Designing an antibody Fv against a helix-turn-helix regulator

The starting design is an antibody Fv modelled against a helix-turn-helix transcriptional regulator from Pseudomonadota, possibly a single domain of that protein. All structures and binding outcomes here come from computation, and none is a laboratory measurement. Residues are numbered sequentially along each chain, not by an antibody convention.

Target: MFEQAGTTFTEFVLEQRLLQARKLLGDPRARTRKISDIAHSSGFSDLSYFNRAFRKRFGATPSELREA

Starting design: VH: QVQLVQSGAEVKKTGSSVKVSCKASGYDFNELNIHWVRQAPGQALEWMGHFLLQFNFIKYNDKFKGRVTLTVDRSMSTAYMELSSLRSEDTAMYYCKTGNVDVDYWGQGTMVTVSS VL: DIVMTQSPDSLAVSLGERATINCKSSQSLYSNDTKVNILTWYQQKPGQPPKLLIYWASNRVSGVPDRFSGSGSGTDFTLTISSLQAEDVAVYYCQNQLRAPYTFGQGTKVEIK

Structure prediction before any mutation:
Amino acid sequence: MFEQAGTTFTEFVLEQRLLQARKLLGDPRARTRKISDIAHSSGFSDLSYFNRAFRKRFGATPSELREA
Amino acid sequence: QVQLVQSGAEVKKTGSSVKVSCKASGYDFNELNIHWVRQAPGQALEWMGHFLLQFNFIKYNDKFKGRVTLTVDRSMSTAYMELSSLRSEDTAMYYCKTGNVDVDYWGQGTMVTVSS
Amino acid sequence: DIVMTQSPDSLAVSLGERATINCKSSQSLYSNDTKVNILTWYQQKPGQPPKLLIYWASNRVSGVPDRFSGSGSGTDFTLTISSLQAEDVAVYYCQNQLRAPYTFGQGTKVEIK
Repeated sequence: MFEQAGTTFTEFVLEQRLLQARKLLGDPRARTRKISDIAHSSGFSDLSYFNRAFRKRFGATPSELREA
Repeated sequence: QVQLVQSGAEVKKTGSSVKVSCKASGYDFNELNIHWVRQAPGQALEWMGHFLLQFNFIKYNDKFKGRVTLTVDRSMSTAYMELSSLRSEDTAMYYCKTGNVDVDYWGQGTMVTVSS
Repeated sequence: DIVMTQSPDSLAVSLGERATINCKSSQSLYSNDTKVNILTWYQQKPGQPPKLLIYWASNRVSGVPDRFSGSGSGTDFTLTISSLQAEDVAVYYCQNQLRAPYTFGQGTKVEIK
């Protein structure tokens, strides 16, 4: 399972981290938090990786969605 | 995997409106980002706007300001593009597309012809 | 708006030879947030919608032959077809995907000489 789904386990963790970040971006209480703080709170240590992964997953940057 | 099926060709008069539909299947509609792109015969592609369904977020190309309206019917998994106050210059193939950075799915296109 | 300018407008290349298409943007497409250039290349054959070839200036989409490569940064970008095949006859477009409006170049028509 992990061999065929080895990227699946990693994909699952990435998905959960991205969903957490999306949740925080949509939270009115977090509207003023820095994007970097949201990324770190969601389990990302590399901000550029976070921004690339977020854009691949959701089709927009965290900043663009915040401004909506 | 994702399929986008658009409504049929339209012939319209100047000053009227057209509404093109784009029905999605094969994936969760509410996670899609739907872009609208047009191409006049023999011309370049032109981005009109997008609707990011997960975020209920719409952005328009300011070139079309006030004439383009993007809507969705989530129960029917269908996106719509309405273009009002049609001009002859709006004669084009209209595409819906979805996908993010490294993945694309396009509708078959809807030809809209505008004449006096 | 970011203006995208391609050169040449049309290009005739012998089978098996190199085709080179240039794309210039009026503003840098480098995204400091992601550390990549947000530039996309499309191929369009007659009667078909565009097909995605290259994302982030140099990344080939899965299933695209390795004779297609993208390069460049900032405002200057290149699509190269290292050995032109008959099925590569098409119009090629670059697109700004850094910020809306997501503008396209005017297109470059590639033909067999």

The Fv sits against a basic helix and its neighbouring loop. Heavy-chain E31 and D102 form salt bridges with target R57 and K56, respectively, while heavy-chain N100 and V101 lie along target R55 to G59. Heavy-chain Q54, F55 and F57, in CDR-H2, cover target R22, F58, L65 and A68. The light chain meets target S48, N51, R52, R55 and K56. Each candidate is built on and compared with the template, the best design so far.

1. Heavy-chain L52I+F57L is predicted to strengthen binding. In CDR-H2, L52 only grazes target A60, whereas I52 lightly touches F58, G59 and A60. L57 keeps the phenylalanine's contact with target A68 and adds E64, and heavy-chain F55 settles against target A60. Aliphatic side chains may fit this surface better, though neither change can be credited alone. Both enter the template.

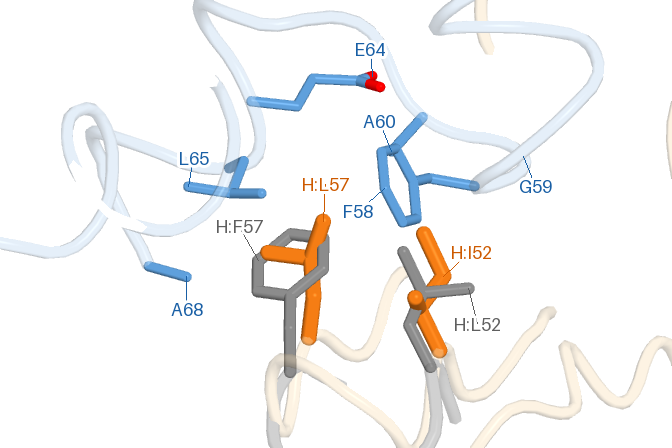
Heavy-chain L52I+F57L near target F58, A60, E64 and A68, with old side chains gray, new ones orange and target residues blue. In every panel, a dashed line is a polar contact in that particular model; the text counts only contacts that most of the models share.

2. With light-chain T34E, predicted binding is improved. This CDR-L1 position already rests on target N51 and R52, with a backbone hydrogen bond to R52. Glutamate retains these contacts, reaches target T61 and forms a salt bridge with R55. A long acidic side chain plausibly suits the basic helix well enough to outweigh some lost heavy-chain contacts with target R57, F58 and A60. E34 is carried forward.

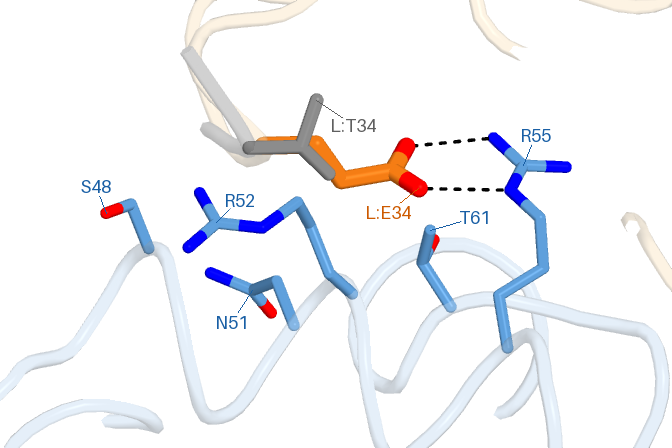
Light-chain T34E with target N51, R52, R55 and T61.

3. Heavy-chain Y27E+N33H is predicted to be very harmful. In CDR-H1, E27 loses the tyrosine's hydrogen bond to the target M1 backbone. H33 engages target F58 and G59 more closely than asparagine does, but heavy-chain N100 and V101 lose contacts with target R55, K56 and G59. The larger ring may displace CDR-H3, although the two changes are not separated. The template stays.

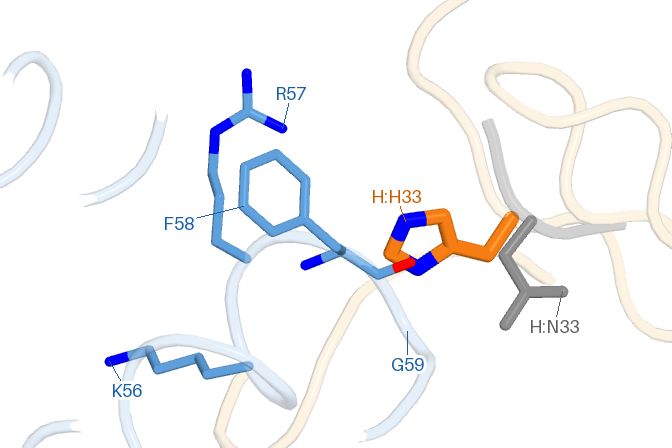
Heavy-chain N33H with target K56, R57, F58 and G59.

4. Predicted binding is reduced by heavy-chain Q54Y + light-chain W56Q. Y54 still lies against target R22, but gives up the glutamine's hydrogen bond to it and the contact with F58. In CDR-L2, Q56 leaves target R52 and K56, which the tryptophan covers. New polar contacts elsewhere apparently do not compensate, and both changes are dropped.

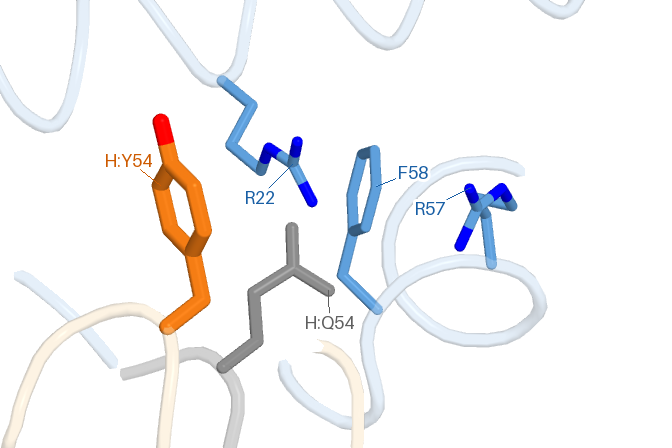
Heavy-chain Q54Y with target R22, R57 and F58.

5. Light-chain E34A is predicted to weaken binding. Alanine keeps the backbone hydrogen bond to target R52 but loses the R55 salt bridge and the packing against N51, R52 and T61. Since glutamate outperforms both threonine and alanine, its reach and charge probably matter. The template keeps E34.

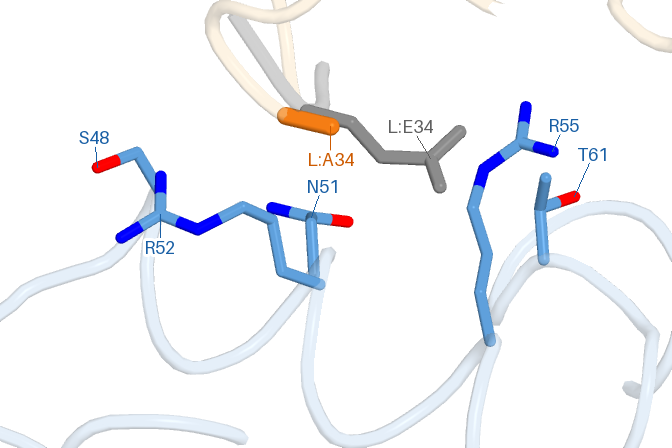
Light-chain E34A with target N51, R52, R55 and T61.

6. For heavy-chain D102G + light-chain D33N, predicted binding is sharply reduced. In the template, D102 in CDR-H3 pairs with target K56, and D33 in CDR-L1 contacts target N51. The candidate cannot be placed reliably, so its contacts are unknown. Glycine removes a charge partner and may loosen the loop, but this pair alone cannot settle the cause. Neither change is kept.

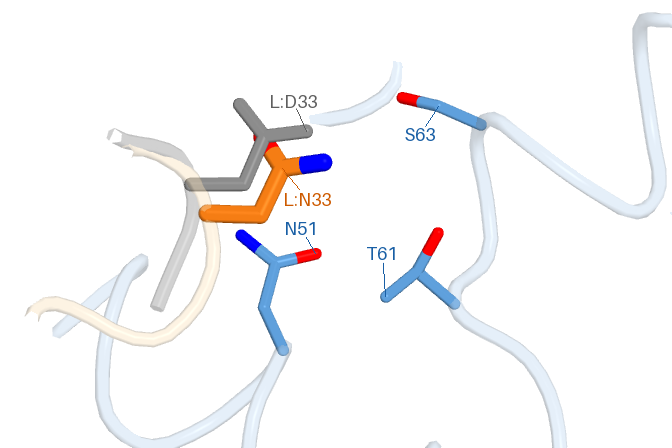
Light-chain D33N, laid onto the earlier design's pose, with target N51, T61 and S63.

7. Heavy-chain F55M + light-chain Y55D is predicted to weaken binding greatly. Heavy-chain F55 nestles among target R22, F58 and L65, while light-chain Y55, in the framework, just brushes target K56. Again there is no trustworthy model of the complex. Either the flexible methionine or the new framework charge could be responsible, and the template stands.

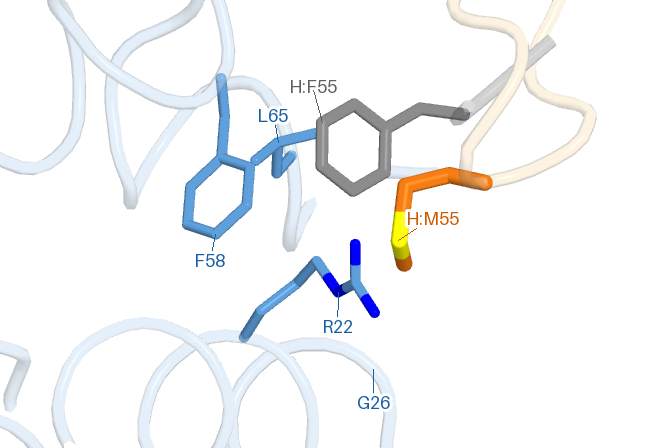
Heavy-chain F55M with target R22, F58 and L65.

8. Heavy-chain E31L leaves predicted binding essentially unchanged. The salt bridge to target R57 gives way to a glancing contact, and heavy-chain Q54 disengages from target R22. The bridge thus seems dispensable, perhaps because an exposed ion pair gains little over interacting with water. E31 remains.

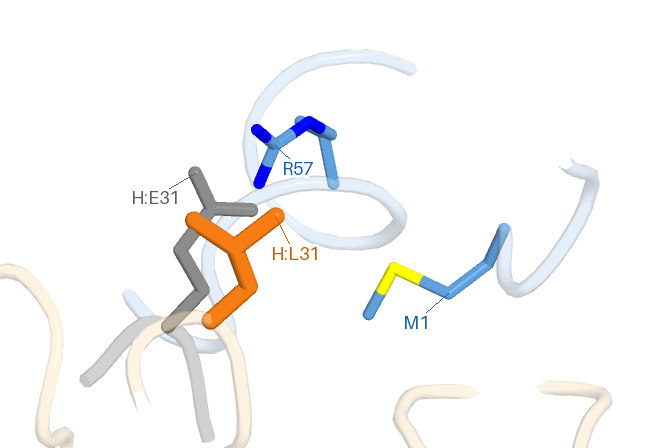
Heavy-chain E31L with target M1 and R57.

9. Light-chain W56D is predicted to be harmless. It trades ring packing on target R52 and K56 for a salt bridge with R55, while the heavy chain gains contacts with target R57, G59 and A60. An aromatic face and a carboxylate can both complement basic residues, which may explain the tie. The template is unaltered.

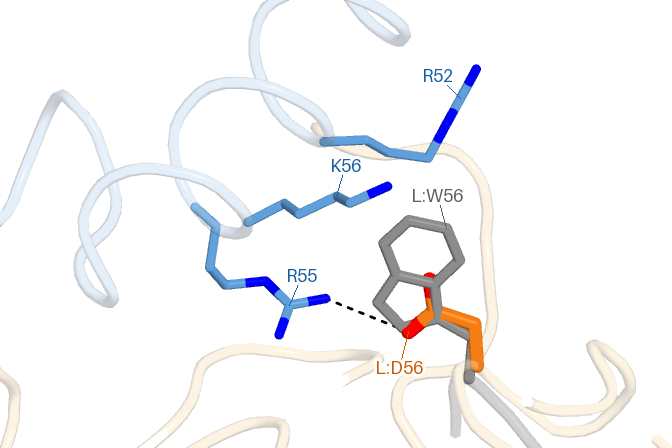
Light-chain W56D with target R52, R55 and K56.

10. Predicted binding is about the same with light-chain Q97L+L98F. In the template, both CDR-L3 residues skim target R55, and L98 also skims E64. Afterwards only a faint contact between F98 and target E64 remains. The hydrophobic replacements appear to find little to bury and are not adopted.

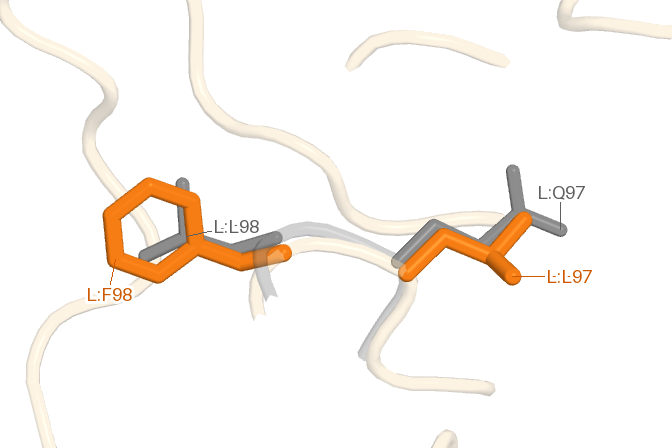
Light-chain Q97L+L98F, with no target residue close enough to be drawn.

11. Heavy-chain V101P is predicted to be severely harmful. Proline contacts target R55 and K56 just as valine does, but neighbouring heavy-chain N100 no longer packs against target K56 and G59. Proline restricts the backbone and removes its amide hydrogen, so a distorted CDR-H3 is a reasonable inference. V101 stays.

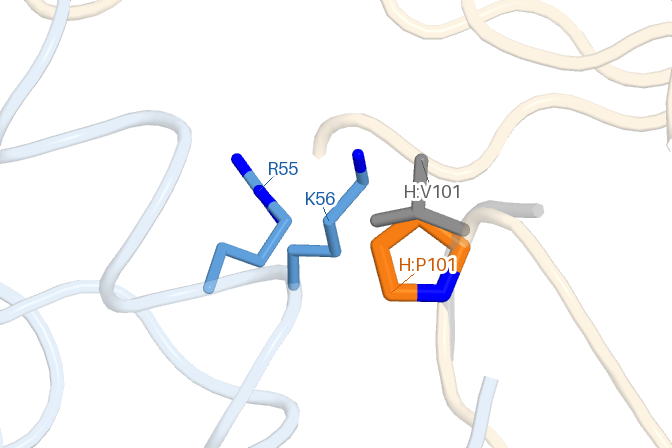
Heavy-chain V101P with target R55 and K56.

12. With light-chain D33T, predicted binding holds steady. Threonine preserves both the packing and the backbone hydrogen bond with target N51. A bond made through the backbone needs no particular side chain, which probably explains the tolerance. The candidate is set aside.

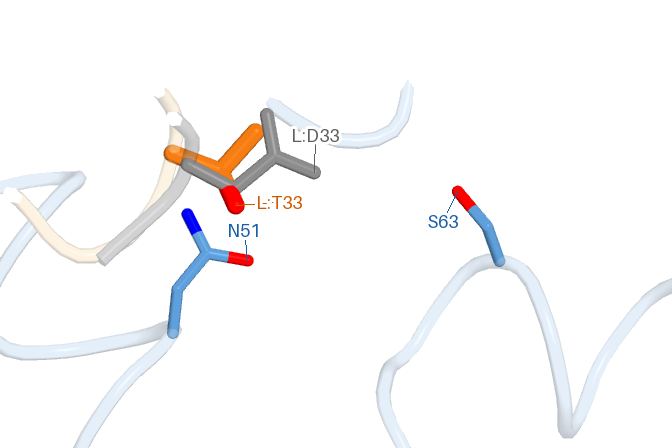
Light-chain D33T with target N51 and S63.

13. Heavy-chain Y27F is predicted to be harmless. Without the hydroxyl, the hydrogen bond to the target M1 backbone disappears, and the ring has no lasting contact. This link to the target's N-terminus seems to contribute little. The template keeps Y27.

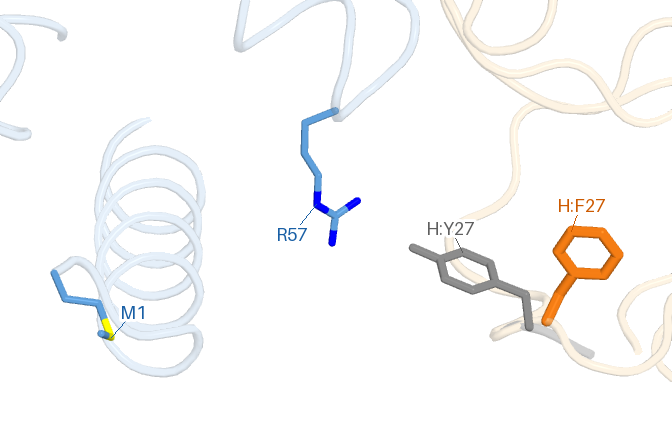
Heavy-chain Y27F with target M1 and R57.

14. Heavy-chain L57M + light-chain Y55P makes little difference to predicted binding. M57 rests on target A68 as leucine does, and P55 loses the marginal contact with target K56. Heavy-chain K59 gains a salt bridge with target E64, without evident net benefit. Light-chain Y55 looks replaceable, though opposing effects could cancel. The pair is not carried forward.

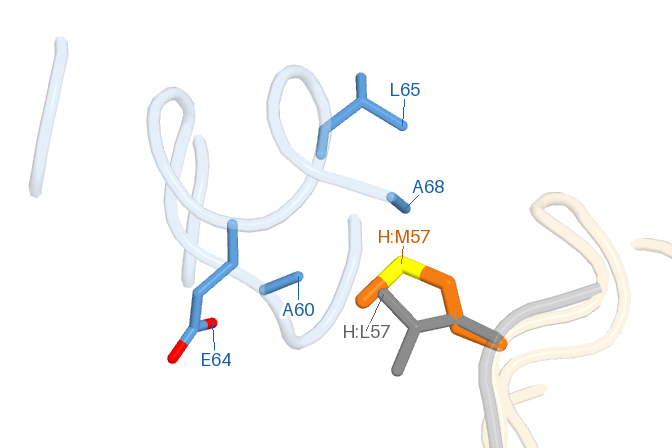
Heavy-chain L57M with target A60, E64, L65 and A68.

15. Light-chain D33N alone leaves predicted binding unchanged. Asparagine maintains the same contacts with target N51, so charge appears unnecessary here. This points to heavy-chain D102G, alone or through the combination, as the source of the loss in candidate 6. The template stays.

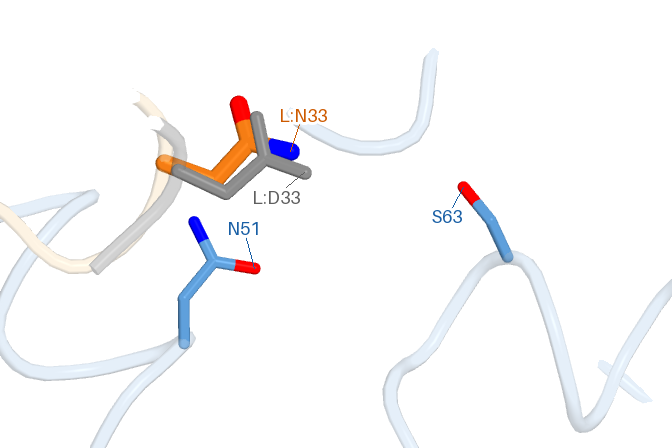
Light-chain D33N with target N51 and S63.

16. Heavy-chain Y27S+E31D is predicted to be harmless. S27 loses touch with target M1, while the shorter D31 still forms a salt bridge with target R57. Tolerance of a small residue at position 27 shifts suspicion in candidate 3 toward N33H, although glutamate at 27 is not cleared. Neither change is retained.

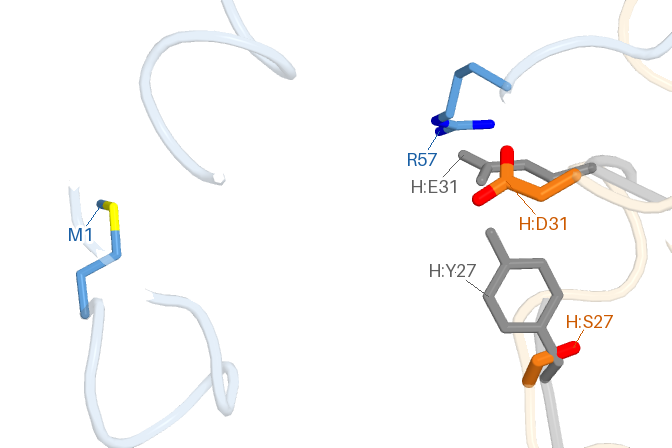
Heavy-chain Y27S+E31D with target M1 and R57.

17. Predicted binding is improved by heavy-chain F55L+L57M. L55 keeps the phenylalanine's contacts with target R22, F58 and L65, while M57 extends from A68 to A60, E64 and L65. Heavy-chain I52 packs against target G59, and heavy-chain Q54 and K59 gain polar links to target R57 and E64. Methionine does not spread this way in candidate 14, so the smaller L55 may make room for it, but neither change is tested alone. This candidate becomes the template.

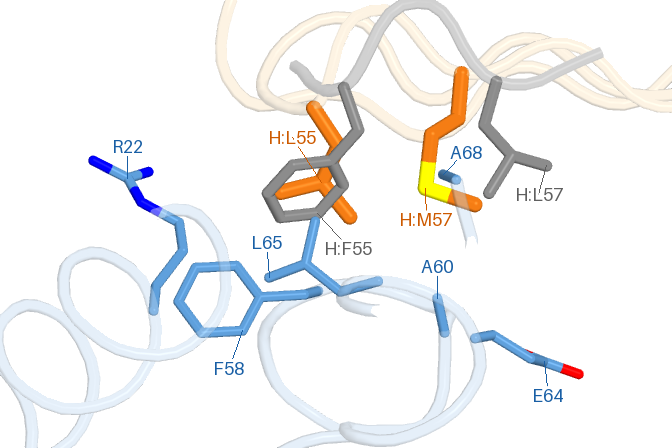
Heavy-chain F55L+L57M with target R22, F58, A60, E64, L65 and A68.

18. Heavy-chain Y27L has no appreciable effect on predicted binding. In the current template Y27 leans on target F2, and leucine loses that contact. As with phenylalanine and serine, the result suggests that this position is peripheral. The change is not kept.

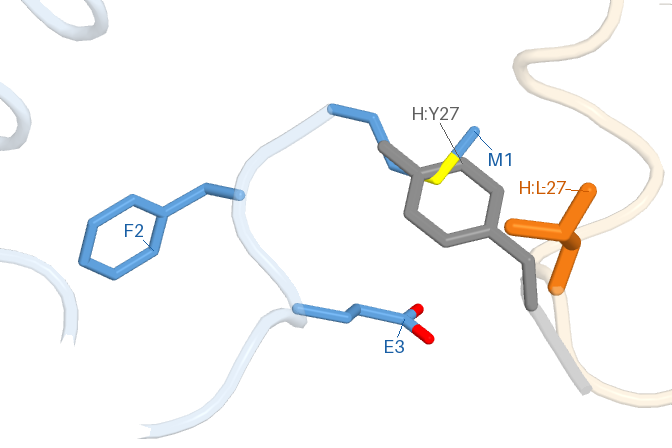
Heavy-chain Y27L with target M1, F2 and E3.

The best design overall is candidate 17, which differs from the start by heavy-chain L52I+F55L+F57M and light-chain T34E. Its predicted binding is greatly improved, and its interface is modelled with confidence.

Final design: VH: QVQLVQSGAEVKKTGSSVKVSCKASGYDFNELNIHWVRQAPGQALEWMGHFILQLNMIKYNDKFKGRVTLTVDRSMSTAYMELSSLRSEDTAMYYCKTGNVDVDYWGQGTMVTVSS VL: DIVMTQSPDSLAVSLGERATINCKSSQSLYSNDEKVNILTWYQQKPGQPPKLLIYWASNRVSGVPDRFSGSGSGTDFTLTISSLQAEDVAVYYCQNQLRAPYTFGQGTKVEIK

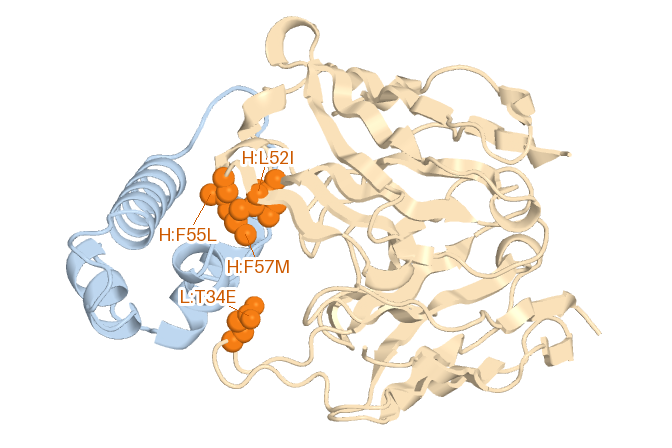
The final complex, with the target pale blue, the binder pale orange and side chains that differ from the start as orange spheres.

What does this target want? On its basic helix, the predictions favor well-placed acids: light-chain E34 for target R55 and, less directly shown, heavy-chain D102 for target K56. Heavy-chain N100 and V101 appear to supply backbone hydrogen bonding and close packing alongside them. Over target F58, A60, L65 and A68, the predictions favor aliphatic heavy-chain I52, L55 and M57, flanked by polar Q54 and K59. Heavy-chain positions 27 and 31 and light-chain position 33 allow more variety, and light-chain 56 accepts tryptophan or aspartate.

The predictions argue against proline at heavy-chain 101, alanine at light-chain 34 and probably glycine at heavy-chain 102. Heavy-chain Y27E, N33H, Q54Y and F55M and light-chain Y55D and W56Q also deserve caution, though each is seen only within a pair predicted to be harmful.